# A minibinder against a YtoQ family protein

The surface this binder covers is a stretch of largely hydrophobic strands, bordered by helices and loops, on a YtoQ family protein from Cyclostephanos tholiformis.

Target sequence: MPVDVVFSGPVTDHAASDDCGGMILGGEPDKYWHDHKGAMINAIRTRNGIEDADVVVVRFGEKYKQWNAAFDAGYASALGKSLIILQQPEHDHPLKEVDAAAMAVARDPVQVVQILRYVLEGTLPG

Starting binder, 76 residues: MIYVASDGRTYVARRVDDDFYLFDPDDADDPDAEPATPFLAIIEGIELEVDERGRLTNITFDSEDESQILFVRILR

Here is the predicted structure of the unmutated complex.
């Protein structure tokens, strides 16, 4: 039987994400250029992932301002992808415009599962 | 192990390189078996759990502090 849904993400672990630029293209002593080199490579996977997706879920971390996640959410929204945000209330004010671009703002991973199950199955009763 | 939503049949997810593929349970331990269906799996600190019918039952994010992104592609 065919696969109905594919779930994916941009990288396999955080160490590879942080260091891929230096490990592949050579080290950078300046932190800015180290991060820049890695970010350019990581963007290939992230951009392709967003472009290929139908639904994009962005979870904002609890304690950090994550400007890059907001950028990715904006990119998904601009491409017309169905955006779901998962965030804690402390982020509501600073992310209000990102949230306005989303189809749903969830507080708990269980809510994300429930949304995806409903969207994929077309009904609530099992 | 990650199941992609399916037709109610049970599959065993097995990693091949950077992707996960669904295998018939009878073939899952055979290194020469071909997948029952192709799929792309998610690996960035996000665990997906499916039931025996391939329906999503849980998502676990491995970090409270860092932001994460999940891509969902619906196949025809």
């Amino acid at each position: 039987m065919p696969v109905d849904v594919v779930f994916s993400g941009p990288v396999t672990d955080h160490a590879a994400s942080d260091d891929c630029g230096g490990m592949i293209l050579g080290g950078e002593p300046d932190k800015y250029w180290h991060d820049h080199k890695g970010a350019m490579i990581n963007a290939i996977r992230t951009r392709n992932g967003i472009e290929d997706a139908d639904v994009v879920v962005v979870r904002f971390g609890e304690k950090y301002k994550q400007w890059n996640a907001a950028f990715d959410a904006g990119y998904a929204s601009a491409l017309g992808k169905s955006l779901i945000i998962l965030q804690q209330p402390e982020h509501d004010h600073p992310l209000k415009e990102v949230d306005a671009a989303a189809m749903a703002v969830a507080r708990d991973p269980v809510q994300v599962v429930q949304i995806l199950r409903y969207v994929l199955e077309g009904t609530l009763p099992g | 192990m990650i199941y992609v939503a399916s037709d109610g049949r049970t599959y065993v997810a097995r990693r091949v390189d950077d992707d996960f593929y669904l295998f018939d349970p009878d073939d899952a331990d055979d290194p020469d078996a071909e997948p029952a269906t192709p799929f792309l799996a998610i690996i960035e600190g996000i665990e997906l759990e499916v039931d025996e019918r391939g329906r999503l039952t849980n998502i676990t994010f491995d970090s409270e502090d860092e932001s994460q992104i999940l891509f969902v592609r619906i196949l025809r």

Every structure and every shift in binding here comes from computation, not measurement. Mutations always refer to the binder.

## Round 1: L75M

Q: What does L75M do to affinity for the target?

A: Nothing meaningful; predicted affinity holds steady. Near the binder's C-terminus, methionine loses leucine's contact with target Val3 but keeps the packing against Asp4 and Val6 and the backbone hydrogen bond to Asp4. Either hydrophobic side chain seems adequate, and Leu75 stays.

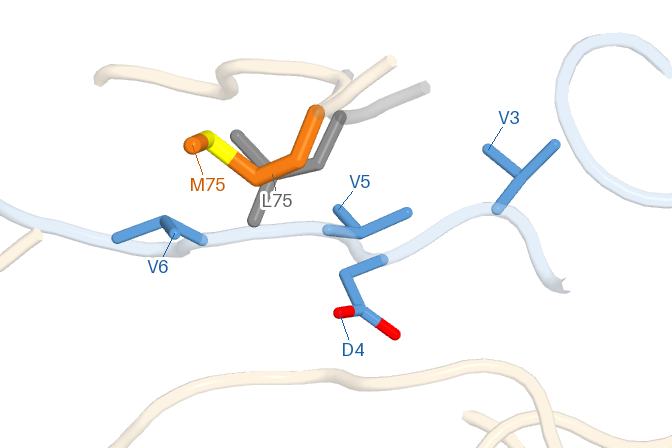
L75M, with the old side chain gray, the new one orange, and target Val3, Asp4, Val5 and Val6 blue. Throughout, dashed lines are the polar contacts of just the one model drawn; only those that persist from model to model count as bonds in the text.

## Round 2: D7N+E44D+Q68H

Q: Will the target be bound less tightly after D7N+E44D+Q68H?

A: No, more tightly, by prediction. In the binder's loops, Asn7 now grazes target Val11, and Asp44 touches target Thr12 as well as Pro10. On binder strand 6, His68 keeps glutamine's hydrogen bonds to target Arg59 and also rests against it. No mutation can be credited alone; all three carry forward.

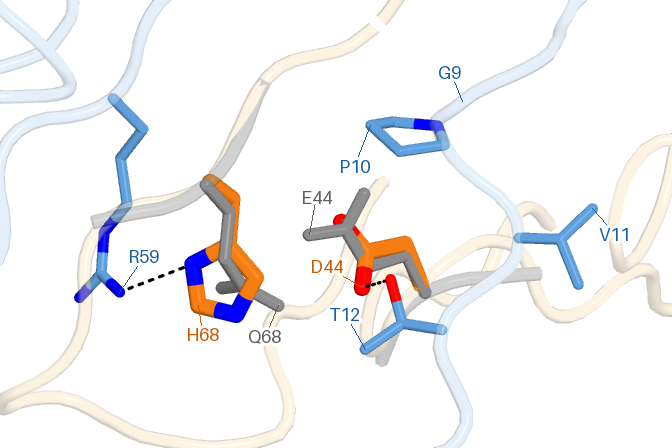
E44D and Q68H with target Gly9, Pro10, Val11, Thr12 and Arg59.

## Round 3: F61K+D65I

Q: Were the binder to carry F61K+D65I, how would it fare?

A: Likely far worse than the best design so far. Binder Phe61, on strand 5, lies against target Arg59, Leu86 and Pro109, while binder loop residue Asp65 touches target Lys63. The variant cannot be placed reliably, so its contacts are unknown. A charge in the ring's partly hydrophobic seat may be costly, but the mutations are not separated. Both are dropped.

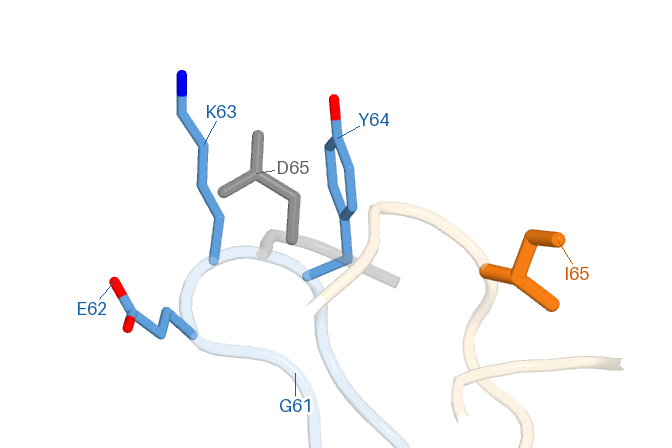
D65I laid onto the earlier design's pose, with target Gly61, Glu62, Lys63 and Tyr64.

## Round 4: A5I

Q: Does the A5I variant bind less well than the best design so far?

A: No, it is predicted to bind better. This residue of binder strand 1 keeps its backbone pairing with target Phe7 and now reaches Val6, while the strand gains backbone bonds to target Val5 and Phe7. Isoleucine's branched side chain favors strands, which may steady the pairing. Ile5 is kept.

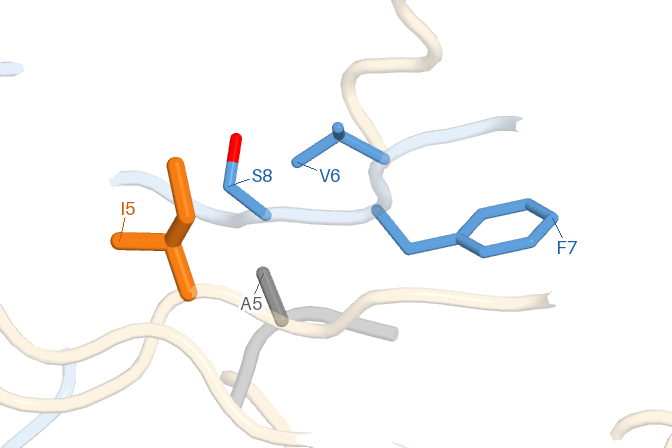
A5I with target Val6, Phe7 and Ser8.

## Round 5: I69V

Q: What does I69V do to affinity?

A: Raises it, in the model. On binder strand 6, valine retains contact with target Pro10 and Val58 but gives up Ile50 and Val56. Lost contacts do not explain a gain, though a smaller side chain might relieve crowding. Val69 carries forward.

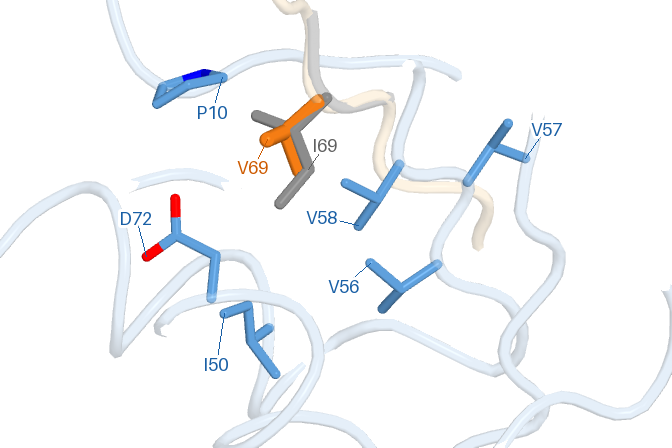
I69V with target Pro10, Ile50, Val56 and Val58.

## Round 6: S67T

Q: Will the target be held less tightly after S67T?

A: No, the computed grip is about equal. In this binder loop, threonine keeps a hydrogen bond to target Gly61 and trades those to Arg59 and Gln66 for new packing against Phe60 and Ala69. The changes may cancel, and Ser67 stays.

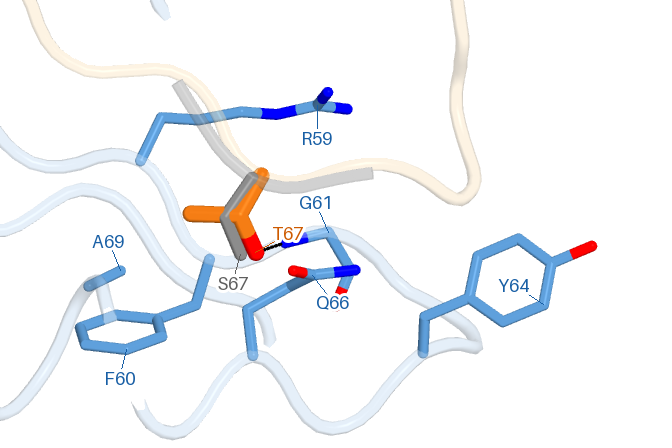
S67T with target Arg59, Phe60, Gly61, Gln66 and Ala69.

## Round 7: E66N

Q: How would a binder carrying E66N fare?

A: Likely on par with the best design so far. This loop position loses its salt bridge to target Lys63, gains contact with Tyr64 and keeps its backbone bond to Arg59. The charge pair appears replaceable, but with nothing gained Glu66 remains.

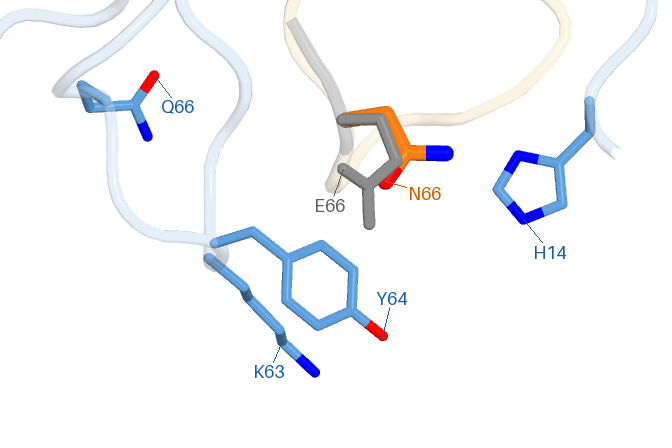
E66N with target His14, Lys63, Tyr64 and Gln66.

## Round 8: Y3E+I42E

Q: Does the Y3E+I42E variant bind less well?

A: No, its modelled binding is better. On binder strand 1, Glu3 keeps tyrosine's backbone pairing and contact with target Val6, but leans on Val3 instead of Asp4 and Val5. Binder Met1 shifts toward the target's N-terminus, and binder loop residue Glu42 just brushes target Thr12. Either mutation could be responsible, and both are kept.

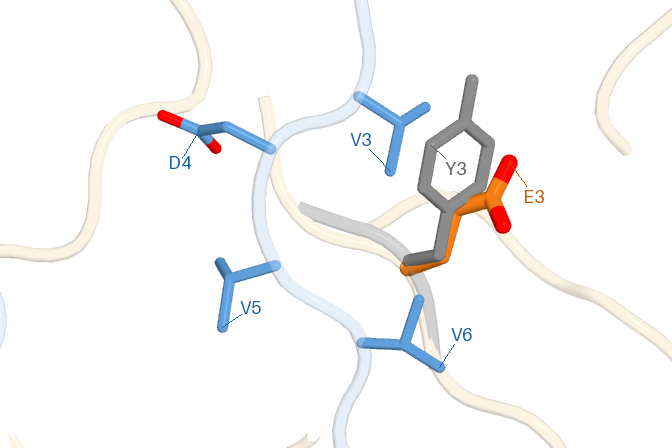
Y3E with target Val3, Asp4, Val5 and Val6.

## Round 9: L48I

Q: What happens to affinity with L48I?

A: It is predicted to fall. Both side chains meet target Phe7 from binder strand 4, although isoleucine, branching nearer the backbone, may fit less comfortably. Elsewhere, binder Asn7 and Asp44 lose their respective contacts with target Arg45 and Thr12. Leu48 stays.

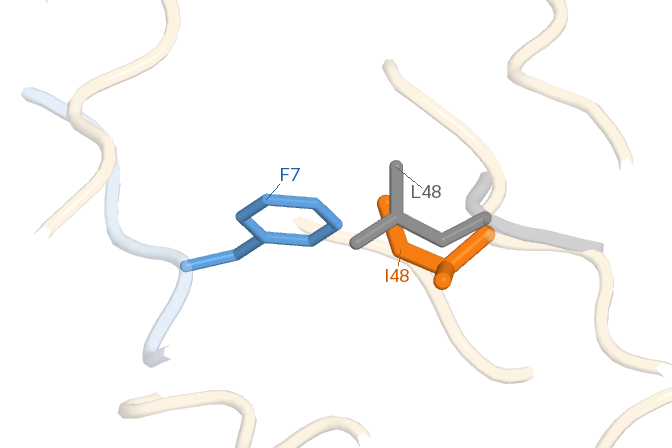
L48I with target Phe7.

## Round 10: T57A

Q: Will the target be bound less tightly after T57A?

A: Yes, less tightly, as computed. On binder strand 5, threonine and alanine both merely skim target Val113, so direct contact explains little. Threonine may support the strand better, and the binder's loops again lose contacts with target Arg45 and Thr12, though a new hydrogen bond to Thr12 appears. Thr57 remains.

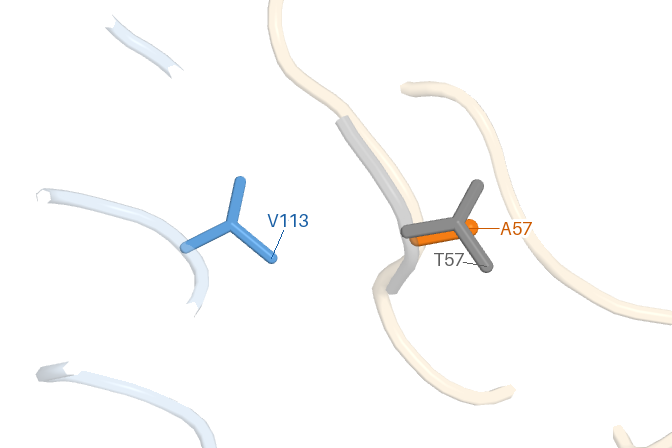
T57A with target Val113.

## Round 11: E3Y+L22F+L48I

Q: Were the binder to carry E3Y+L22F+L48I, how would it compare?

A: Likely far worse than the best design so far. Binder Tyr3 resumes packing against target Asp4 and Val5, and binder Met1 leaves the target's N-terminus. Binder Phe22, on strand 3, makes no lasting target contact, while binder Ile48 still meets target Phe7. L48I is unfavorable alone, but the further loss cannot be assigned. None is kept.

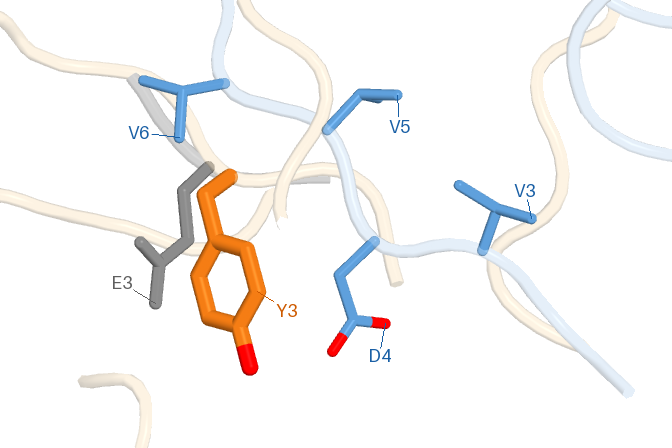
E3Y with target Val3, Asp4, Val5 and Val6.

## Round 12: E52D+T57A

Q: Does the E52D+T57A variant bind less well?

A: Yes, far less well, by prediction. Neither acid at binder loop position 52 steadily touches the target, and alanine, like threonine, scarcely reaches target Val113. T57A probably contributes, given its result alone, but the contacts do not explain so large a drop. Both are discarded.

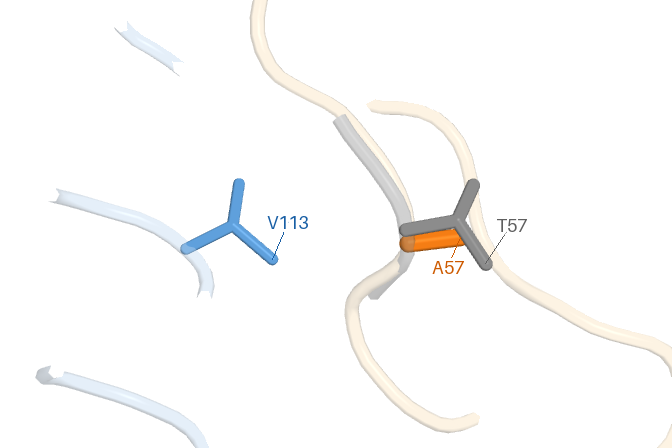
T57A beside target Val113.

## Round 13: I2L+V72I+I74Q

Q: What does I2L+V72I+I74Q do to affinity?

A: Lowers it sharply, in the model. On strand 1, binder Leu2 keeps target Phe7 but loses Val5. On strand 6, binder Ile72 reaches target Val57 and Leu116 besides Phe7 and Val55, and binder Gln74 sets a polar side chain against target Val3 and Leu120. Lost packing, crowding or mismatched polarity could each contribute. All three are dropped.

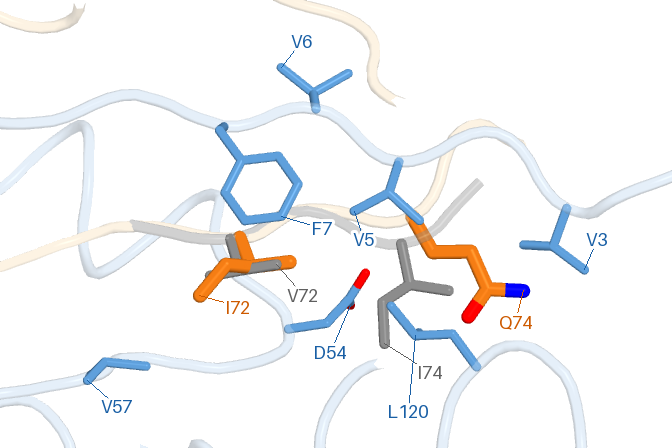
V72I and I74Q with target Val3, Phe7, Asp54, Val57 and Leu120.

## Round 14: A41Y

Q: Will A41Y loosen the hold on the target?

A: No, binding is expected to be about as tight. Alanine's backbone bonds to target Thr12, whereas tyrosine in this binder loop finds no stable target partner. Binder Asn7 picks up a bond to target Thr12, perhaps compensating. Ala41 stays.

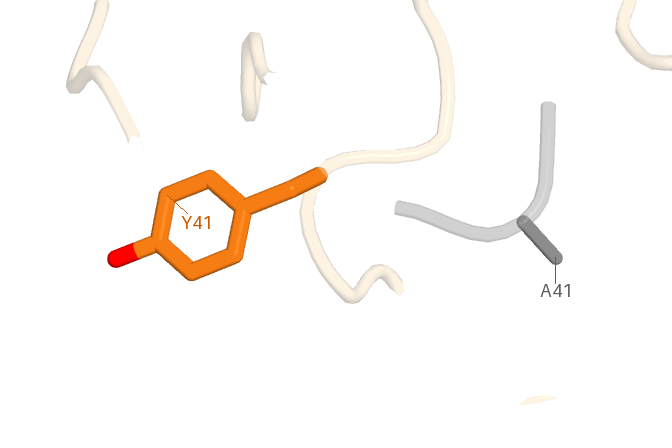
A41Y, with the old binder laid onto the new pose and no target residue near enough to draw.

## Round 15: V72K

Q: How would the binder fare with V72K?

A: Likely far worse than the best design so far. On binder strand 6, valine nestles against target Phe7 and Val55 and pairs with the backbone of Asp54 and Val55. Lysine exchanges all this for a salt bridge to target Asp52, apparently poor compensation for leaving a hydrophobic site. Val72 remains.

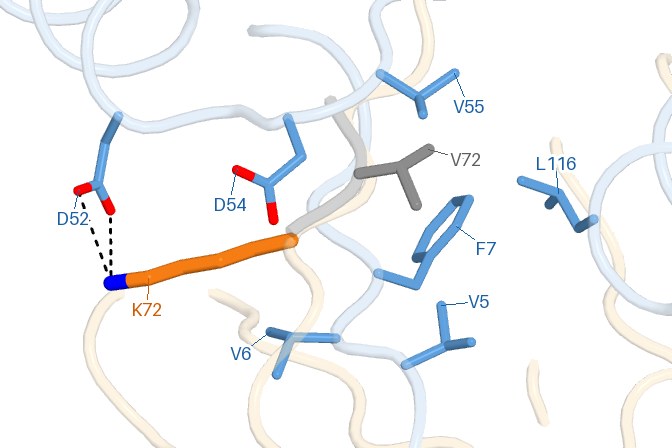
V72K with target Phe7, Asp52, Asp54 and Val55.

## Round 16: E3R

Q: Does the E3R variant bind less well than the best design so far?

A: Yes, its computed binding is weaker. Arginine keeps strand 1's backbone bonds to target Val5 and Phe7 and forms a salt bridge with Asp4, but loses Val3. Binder Met1 also slips off the target's N-terminus, as it does with tyrosine at position 3, which may outweigh the charge pair. Glu3 stays.

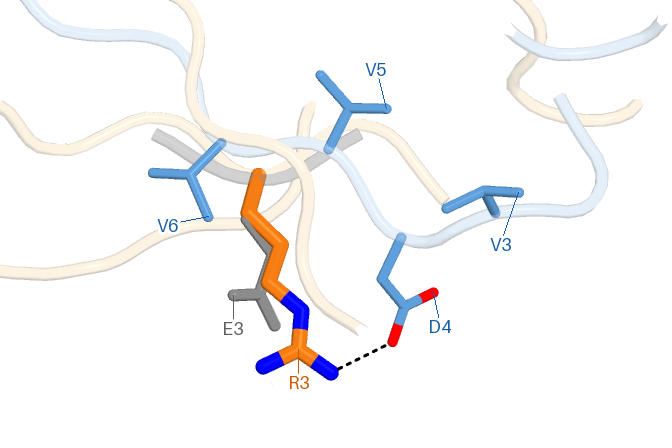
E3R with target Val3, Asp4, Val5 and Val6.

## What this target wants

The best design overall carries Y3E+A5I+D7N+I42E+E44D+Q68H+I69V. It is predicted to bind far better than the start, and its interface is modelled with confidence.

Final sequence: MIEVISNGRTYVARRVDDDFYLFDPDDADDPDAEPATPFLAEIDGIELEVDERGRLTNITFDSEDESHVLFVRILR

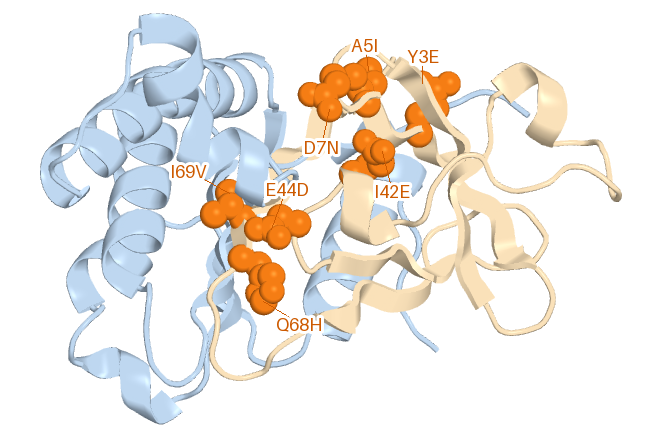
The final complex, with the target pale blue, the binder pale orange and side chains that differ from the start as orange spheres.

The predictions favor backbone pairing with the target through binder strands 1 and 6, supported by hydrophobic side chains. Binder Ile2, Leu48, Leu70 and Val72 gather around target Phe7, while binder Phe61 and Phe71 cover the patches at target Pro109 and Pro10, respectively.

Single mutations favor isoleucine at binder position 5, leucine at 48, threonine at 57 and valine at 69 and 72. Glutamate does better than arginine at 3, whereas binder Asn7, Glu42, Asp44 and His68 are supported only in combination. Positions 41, 66, 67 and 75 tolerate the substitutions tried.

The predictions argue against lysine at 72, and possibly at 61, and against assuming that an added salt bridge or extra contacts will tighten binding.